# A Nanobody on a Helical Face: Substitutions Against a DUF2188 Domain

Tyr7 is the most distinctive residue of this site. It is the only strand residue there, an aromatic ring beside a surface made mostly of helix and loop. Around it lie the helical residues Glu51, Glu52, Gln55, Ala56, Leu58, Ser59, Met60, Ala62, Gly63 and Asp66, with the loop from Asn45 to Ser49 at one edge. The site therefore offers small and nonpolar patches, an amide, and several acidic groups. It belongs to a DUF2188 domain-containing protein, and the sequence used may be one domain of it.

Target sequence: MEHEETYHGHRIIVTTLQQAEGDWTSQAELLDSGRRIPVAGGSDNRYQSEEEARQAALSMAAGAIDRARISRGKP

The binder is a nanobody of 125 residues, numbered here sequentially along the chain rather than by an antibody scheme.

Starting binder sequence: QVQLVESGGGLVQAGGSLRLSCAASGRTFSTYAMGWFRQAPGKEREFVAAIFLINGFTYYADSVKGRFTISRDNAKNTVYLQMNSLKPEDTAVYYCAAREPGRGSLRKPELYDYWGQGTQVTVSS

Predicted complex (target, then binder):
């Protein structure tokens, strides 16, 4: 399932998938000029619920955005 | 140096309430997950509650749902555990823990990188 969120003006697409064992994986992508750029997630990280998986990917993507914003524009 | 410091533990009668605090320092945790675990004598460390700090989404062990509430104050870099309707079975050392958010289930203590020293909670009948 896909959900879109905005964080500090960046569009994040979070995708969740239920595994055969019943647990969940997730990934996050930035939507940049019509392109999807992977920033978080993968099948190795498993969660007990879809919402937990979604929040984990969103949180990782937000961290990546924060690091890029801090680095950007520094002399 | 990252530090997590718990406070608020103590002795309380069954049915009573306590509020634990965990103050974090040494880095920004605003996109981390934080949680509470507990360990009674002779038992394994047990998941109690966790929270994603970015938007406050919370998760609880079934044994504490409806009685305990985890919350956060990101400006103070602090999480709280409000414990109501306490039972003797809640007696344990309570540990605050923190991790990066995307490492898998929040219920697994082995996925947490930072731990406090613990605070004792004792619930008498």
């Amino acid at each position: 399932m896909e959900h879109e969120e905005t964080y500090h003006g960046h569009r994040i697409i979070v995708t969740t998938l239920q595994q055969a064992e019943g647990d969940w994986t997730s990934q996050a992508e930035l939507l940049d000029s019509g392109r999807r750029i992977p920033v978080a997630g993968g099948s190795d990280n498993r969660y007990q619920s879809e919402e937990e998986a979604r929040q984990a990917a969103l949180s990782m993507a937000a961290g990546a955005i924060d690091r890029a914003r801090i680095s950007r524009g520094k002399p | 140096q990252v530090q997590l410091v718990e406070s608020g533990g103590g002795l309380v009668q069954a049915g009573g309430s306590l509020r634990l605090s965990c103050a974090a320092s040494g880095r920004t945790f605003s996109t981390y997950a934080m949680g509470w675990f507990r360990q009674a004598p002779g038992k394994e460390r047990e998941f109690v509650a966790a929270i994603f700090l970015i938007n406050g989404f919370t998760y609880y062990a079934d044994s504490v749902k409806g009685r305990f509430t985890i919350s956060r104050d990101n400006a103070k870099n602090t999480v709280y555990l409000q414990m109501n309707s306490l039972k003797p079975e809640d007696t344990a050392v309570y540990y605050c823990a923190a991790r990066e958010p995307g490492r898998g289930s929040l219920r697994k203590p082995e996925l947490y990188d930072y731990w406090g020293q613990g605070t004792q909670v004792t619930v008498s009948s």

In the starting model, CDR2 supplied much of the side-chain packing. Phe52 lay against Glu52, Gln55 and Ala56, Ile54 against Tyr7, Ser59 and Ala62, and Phe57 against Glu51 and Gln55. Thr31 of CDR1 touched Ala62 and Gly63. CDR3 contributed Pro101, against Ser59 and Met60, and a run of backbone hydrogen bonds to the 45–47 loop and Glu52.

Everything reported here, structures and outcomes alike, was computed, not measured at the bench; whether any of these designs truly binds is unknown. Each candidate was compared with the current lead, which at first was the starting binder.

## 1. Candidate S30K/F52L/I54N

This candidate combined one substitution in CDR1 with two in CDR2. Modelled in complex with the target, the S30K/F52L/I54N variant was seemingly a much weaker binder, and the starting design remained the lead.

Ser30 had made only marginal contact with the target's Asp66, whereas Phe52 and Ile54 both packed on the helical surface. With the three changes in place, the model found no reliable placement for the binder. Putting polar Asn where Ile54 had met Tyr7, Ser59 and Ala62 may have cost nonpolar packing, but the three effects cannot be separated.

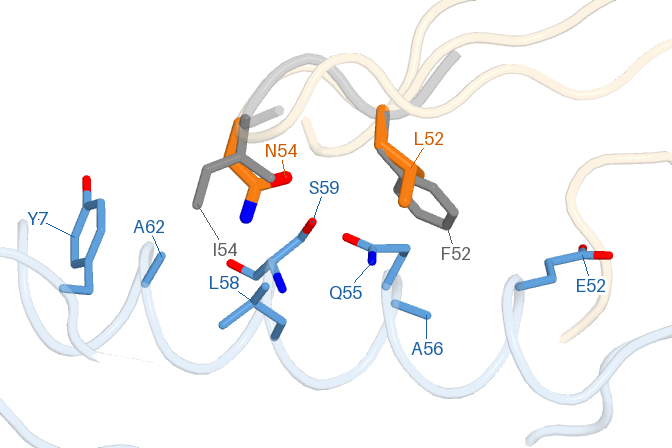
F52L and I54N (old side chains gray, new ones orange), laid onto the earlier design's pose, near target residues Glu52, Gln55 and Ala56 and Tyr7, Ser59 and Ala62 (blue). The close-ups each come from a single predicted structure, whose polar contacts are dashed; the description keeps to bonds found in a majority of the models.

## 2. Candidate P101Y

Here a single CDR3 residue, Pro101, became Tyr. Modeling suggested that, upon P101Y, the binder lost a great deal of affinity for the target; the starting design was kept.

Pro101 had rested on Ser59 and Met60 of the target. With Tyr in its place, no dependable arrangement of the complex emerged. Tyrosine is often useful in binding loops, but it is far larger than proline, and the likeliest inference is that this spot has little room for the extra bulk.

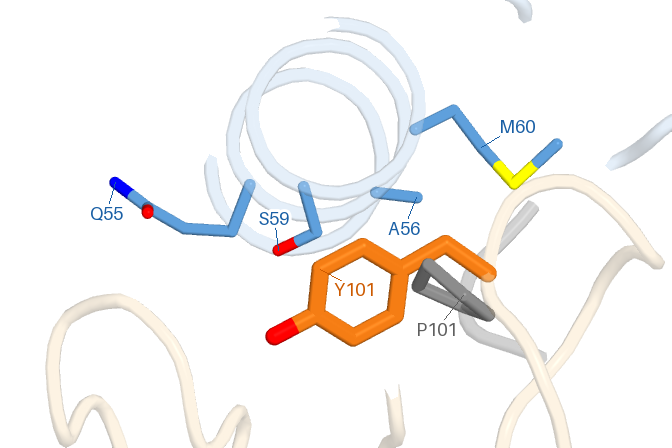
P101Y, laid onto the earlier design's pose, with target residues Gln55, Ala56, Ser59 and Met60.

## 3. Candidate I54V

This substitution shortened the CDR2 side chain at position 54 while keeping it nonpolar. Within the binder, the I54V change increased the predicted affinity for the target, and the variant became the current lead.

Ile54 had packed on Tyr7, Ser59 and Ala62. Val54 kept the first two and gave up Ala62. A shorter list of contacts does not explain a gain, so the reason stays open. What the model does show is that the smaller nonpolar side chain still served beside Tyr7.

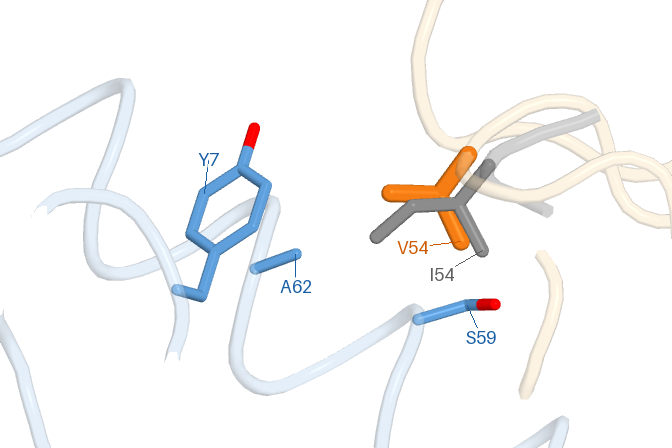
I54V, with target residues Tyr7, Ser59 and Ala62.

## 4. Candidate N55S

Next to Val54, Asn55 was replaced by the smaller Ser. N55S: no real change in predicted binding. The I54V design stayed in the lead.

Asn55 had formed a hydrogen bond with the target's Gln55, and Ser55 formed one too. Both side chains are small and polar, which probably explains why one could stand in for the other. Nearby, Val54 picked up Ala62 and let go of Tyr7, a rearrangement that came with no clear benefit or cost.

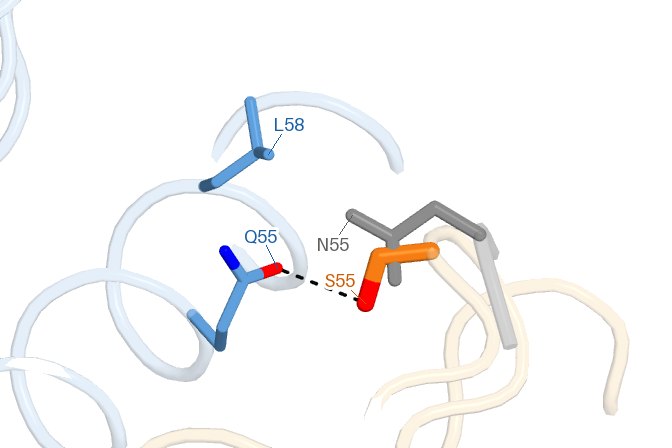
N55S, with target residues Gln55 and Leu58.

## 5. Candidate S30T/Y59L/S105N

One residue from each CDR changed in this candidate. The S30T/Y59L/S105N variant, modelled with the target, was seemingly a far weaker binder, so the I54V design was carried forward again.

In the lead, Ser30 and Tyr59 were only marginally engaged, with Asp66 and Glu52 respectively, while Ser105 shared a backbone-to-backbone hydrogen bond with the target's Arg46. The triple variant gave no trustworthy complex. The contacts do not show which change was responsible, and S30T in particular is a mild one.

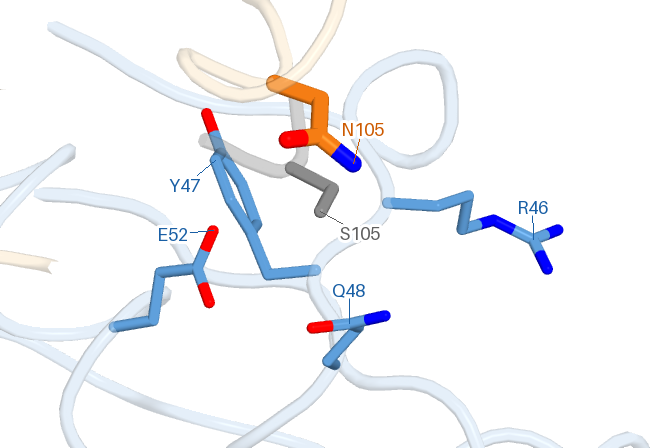
S105N, with target residues Arg46, Tyr47, Gln48 and Glu52.

## 6. Candidate N55Y

Position 55 was tested again, this time with a large aromatic residue. Modeling suggested that, upon N55Y, the binder suffered a large loss of affinity for the target, and the lead did not change.

Asn55 was still hydrogen-bonded to the target's Gln55. Tyrosine can also form hydrogen bonds, yet with it the predicted complex fell apart. Since the small Ser was tolerated here, size is the likelier obstacle than any lack of polarity.

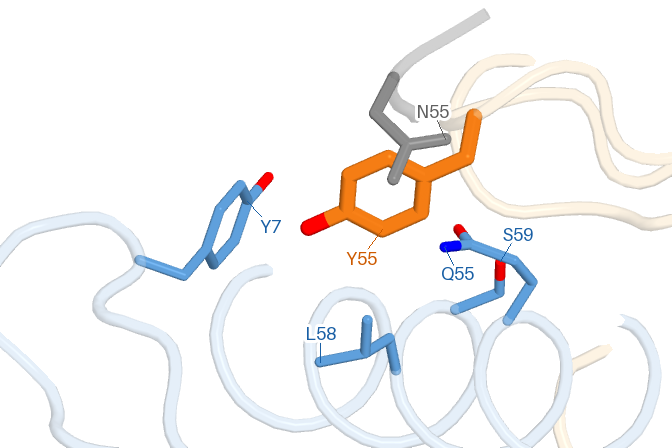
N55Y, with target residues Tyr7, Gln55, Leu58 and Ser59.

## 7. Candidate Y59F

This substitution removed only the hydroxyl group of Tyr59, at the far end of CDR2. Within the binder, the Y59F change increased the predicted affinity for the target, and I54V/Y59F became the current lead.

Tyr59 had done little more than graze Glu52. Phe59 packed on Glu51, Glu52 and Gln55, although Phe52 gave up its own contact with Glu52. A plausible reading is that the less polar ring could settle more closely against the carbon-rich parts of these side chains.

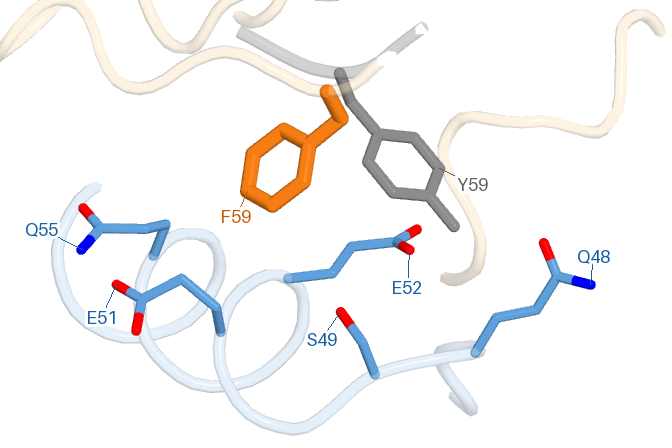
Y59F, with target residues Gln48, Ser49, Glu51, Glu52 and Gln55.

## 8. Candidate T31F/R103L/S105N

This candidate placed a large ring in CDR1 and changed two CDR3 residues. T31F/R103L/S105N: a much worse binder, by prediction. I54V/Y59F remained the lead.

Thr31 had packed on the target's Ala62 and Gly63, Arg103 had sat at the margin near Asn45 and Tyr47, and Ser105 had kept its backbone pairing with Arg46. None of this survived as a credible pose. Phe may be too bulky for the spot Thr31 occupied, but with three changes made together that is only a possibility. S105N had also been part of an earlier failed trio, and neither trial isolates it.

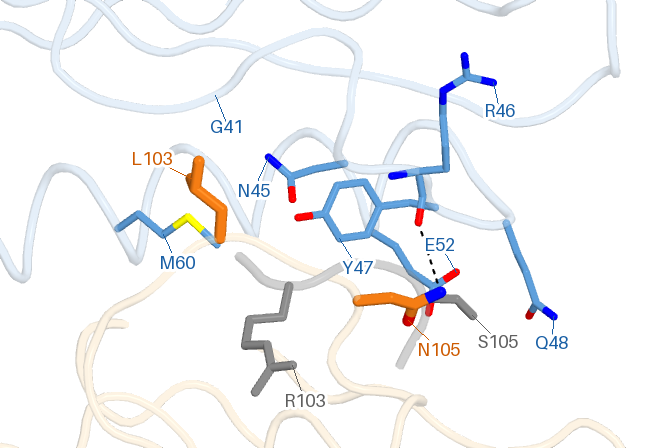
R103L and S105N, with target residues including Asn45, Arg46, Tyr47, Gln48 and Glu52.

## 9. Candidate F29L/R99Q/L106V

Two of these three substitutions, F29L and R99Q, lay at positions without steady target contact; the third trimmed Leu106 in CDR3. The F29L/R99Q/L106V variant, modelled in complex with the target, was seemingly a stronger binder and became the new lead.

Val106 preserved what Leu106 had done, a backbone hydrogen bond to Glu52 and packing on the same residue. Elsewhere, Ser30 gained a hydrogen bond to Asp66 and Ser105 one to Glu52, while the backbone hydrogen bonds from Gly102 and Gly104 to Tyr47 disappeared. Val54 exchanged Ser59 for Leu58. The new polar links to acidic residues may have helped, but the gain belongs to the trio as a whole.

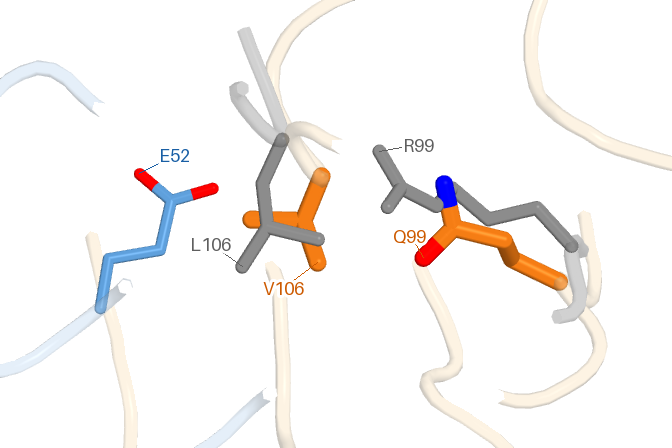
R99Q and L106V, with target residue Glu52.

## 10. Candidate F57H/F59S/S105R

Two CDR2 aromatics and one CDR3 serine changed together here. Modeling suggested that, upon F57H/F59S/S105R, the binder lost much of its affinity for the target, and the lead stood.

Phe57 had packed on Glu51 and Gln55, Phe59 on those two and Glu52, and Ser105 had been hydrogen-bonded to Glu52. Afterwards no convincing pose remained. F59S took away a broad nonpolar surface, which may well have mattered. S105R brought a positive charge near acidic Glu52, yet that apparent match did not rescue the combination.

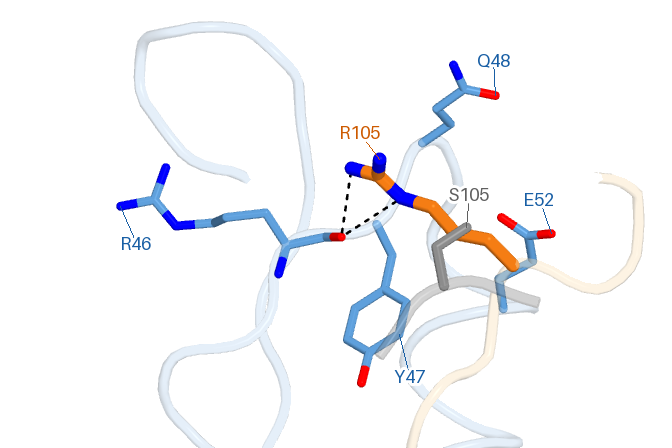
S105R, with target residues Arg46, Tyr47, Gln48 and Glu52.

## 11. Candidate F57K

Phe57 alone was now exchanged for Lys. Within the binder, the F57K change did not noticeably alter the predicted affinity for the target, and the lead was retained.

Phe57 had packed on Glu51 and Gln55; Lys57 kept only Gln55. The long carbon chain of lysine can still pack, which may be why losing the ring cost so little. Although Glu51 is acidic, the model showed no salt bridge to it.

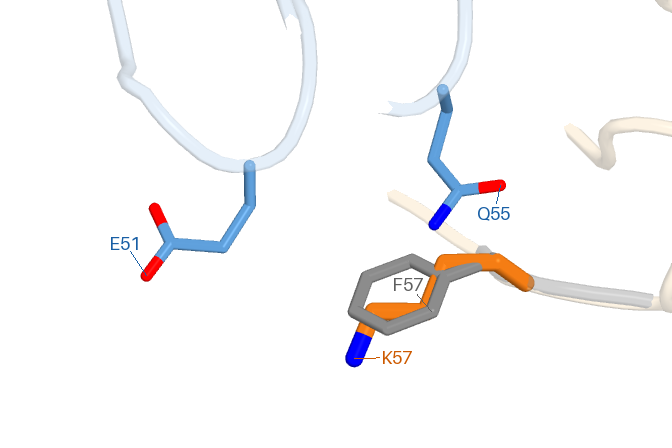
F57K, with target residues Glu51 and Gln55.

## 12. Candidate S105G

This candidate removed the side chain of Ser105 and changed nothing else. S105G: a far worse binder, as modelled. The lead was unchanged.

Ser105 had been hydrogen-bonded to the target's Glu52. Gly105 has no side chain to do that, and it was left on the fringe of Tyr47 and Ala56. The whole binder also shifted: Tyr32 moved onto Ser59 and Ala62 and Pro101 reached Ala62, while Ser30 lost Asp66 and Thr31 lost Ala62 and Gly63. The missing hydroxyl is a reasonable explanation, though glycine's added flexibility could contribute.

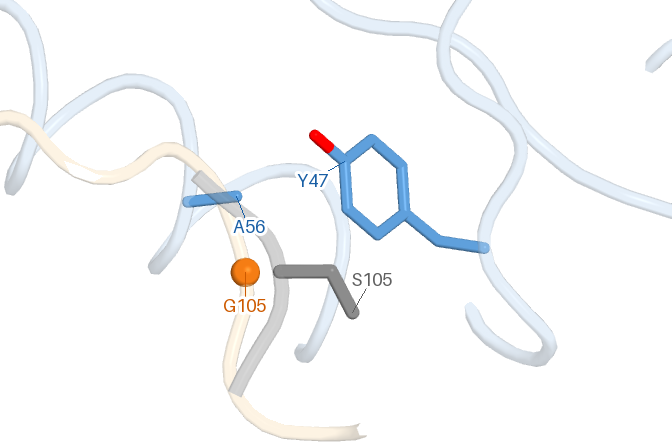
S105G, with the old binder laid onto the new pose and target residues Tyr47 and Ala56.

## 13. Candidate A33V

Ala33 belongs to CDR1 but made no steady contact with the target; here it became the bulkier Val. The A33V variant, modelled with the target, was seemingly a weaker binder, and the lead was kept.

Val33 did not touch the target either, so any effect must have been indirect. Arg107 lost its salt bridge with Glu52, Phe59 lost Gln55, and Val54 traded Leu58 for Ser59. Ser105 regained a backbone pairing with Arg46, evidently not enough to compensate. The added bulk may have disturbed how the loops sit.

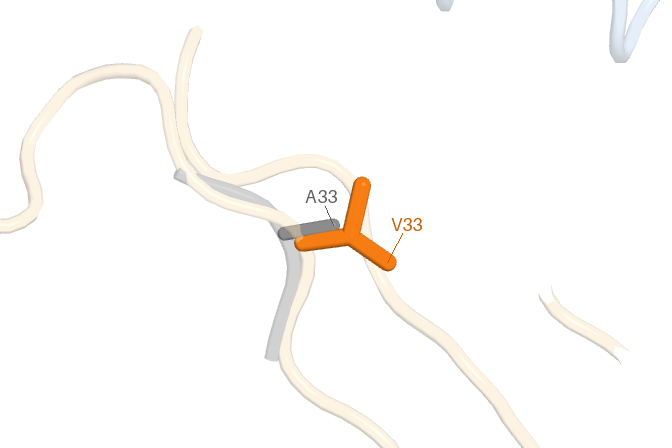
A33V, at a position with no target residue close enough to be drawn.

## 14. Candidate G104L

In CDR3, Gly104 was replaced by Leu. Modeling suggested that, upon G104L, the binder lost a large part of its affinity for the target, leaving the lead as it was.

Gly104 had lain near Asn45 and Tyr47 with only slight contact. With Leu there, the model gave no dependable complex. The probable reason is size: a residue without a side chain became a bulky one where the loop runs close to the target.

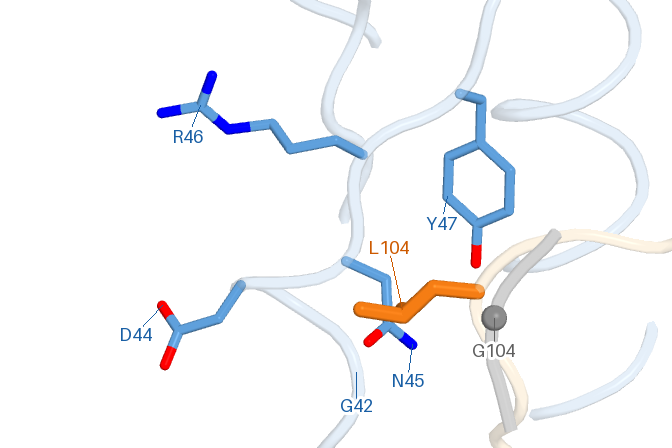
G104L, laid onto the earlier design's pose, with target residues including Asn45, Arg46 and Tyr47.

## 15. Candidate M34V/N55S/F57K

This candidate united two substitutions already seen singly, N55S and F57K, with M34V, at a CDR1 position that did not touch the target. M34V/N55S/F57K: a better binder, by prediction. It became the current lead.

Ser55 kept the hydrogen bond to the target's Gln55, and Lys57 still packed on that residue. Val54 gained Ser59, while Ser30 lost its hydrogen bond to Asp66. N55S and F57K had each been neutral alone, in slightly different backgrounds, and M34V was never tried by itself. The improvement may come from M34V or from the combination; the contacts do not decide.

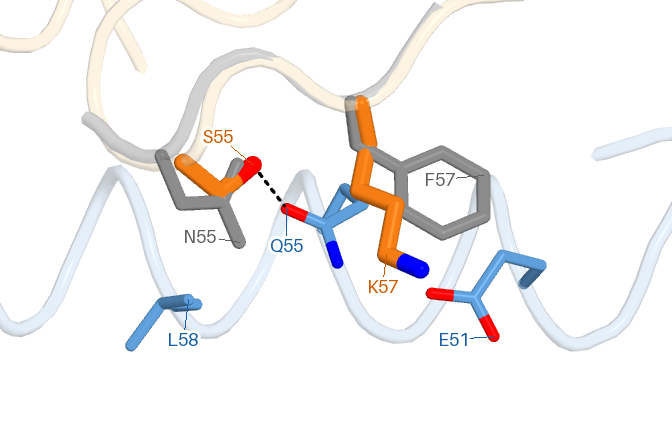
N55S and F57K, with target residues Glu51, Gln55 and Leu58.

## 16. Candidate V54I

Position 54 was returned to Ile within the improved design. The V54I variant, modelled in complex with the target, was seemingly no different as a binder, so Val54 was kept.

Val54 had packed on Tyr7, Leu58 and Ser59. Ile54 held Tyr7 and Leu58 and exchanged Ser59 for Ala62. Both are nonpolar and similar in shape, which fits the even result. The advantage Val showed earlier was evidently tied to its surroundings.

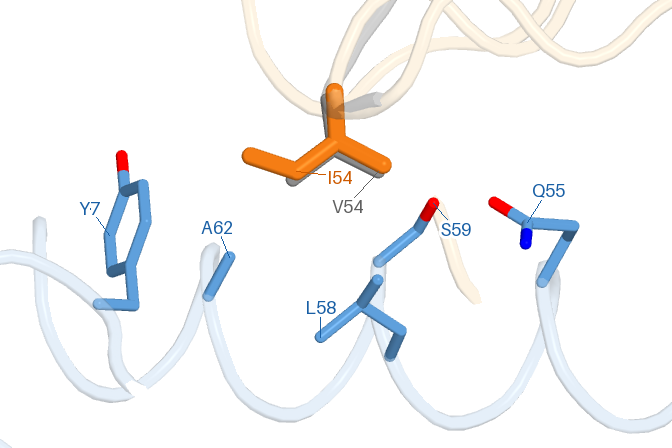
V54I, with target residues Tyr7, Gln55, Leu58, Ser59 and Ala62.

## The resulting design

The best design overall was the M34V/N55S/F57K candidate, which also carried I54V, Y59F and F29L/R99Q/L106V. It was predicted to be a far better binder than the starting design, with a confidently modelled interface.

Final binder sequence: QVQLVESGGGLVQAGGSLRLSCAASGRTLSTYAVGWFRQAPGKEREFVAAIFLVSGKTFYADSVKGRFTISRDNAKNTVYLQMNSLKPEDTAVYYCAAQEPGRGSVRKPELYDYWGQGTQVTVSS

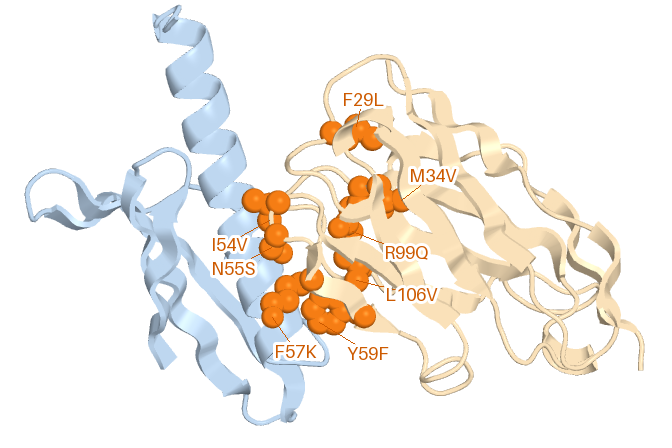
The whole final complex, with the target in pale blue, the binder in pale orange, and the side chains that differ from the start as orange spheres.

## What this target wants from a binder

The predictions favor a CDR2 that lays nonpolar side chains along the helix. Position 54 suits a branched aliphatic residue, Val or Ile, near Tyr7 and Leu58. Position 59 favors Phe over Tyr against Glu51, Glu52 and Gln55. Phe52 is worth keeping, although its replacement was tested only in company. Position 55 calls for a small polar side chain that can reach the target's Gln55: Asn and Ser served equally, and Tyr did not. Position 57 is more forgiving, accepting Phe or Lys.

In CDR3, the predictions favor compact residues and a link to Glu52. Ser105 should stay, since Gly alone was costly; Asn and Arg failed only within combinations. Val or Leu at 106 keeps the contact with Glu52, and Arg107 adds charge pairing with that residue. Pro101 and Gly104 are best left alone, as the larger residues tried there were strongly disfavored. In CDR1, Thr31 fits beside Ala62 and Gly63, while the hydrogen bond from Ser30 to Asp66 seems optional, because the best design lacks it.

What to avoid, then, is bulk where the loops lie close to the target, and loss of the polar group at 105. Positions that never touch the target also deserve care: Val at 33 weakened the predicted binding from a distance.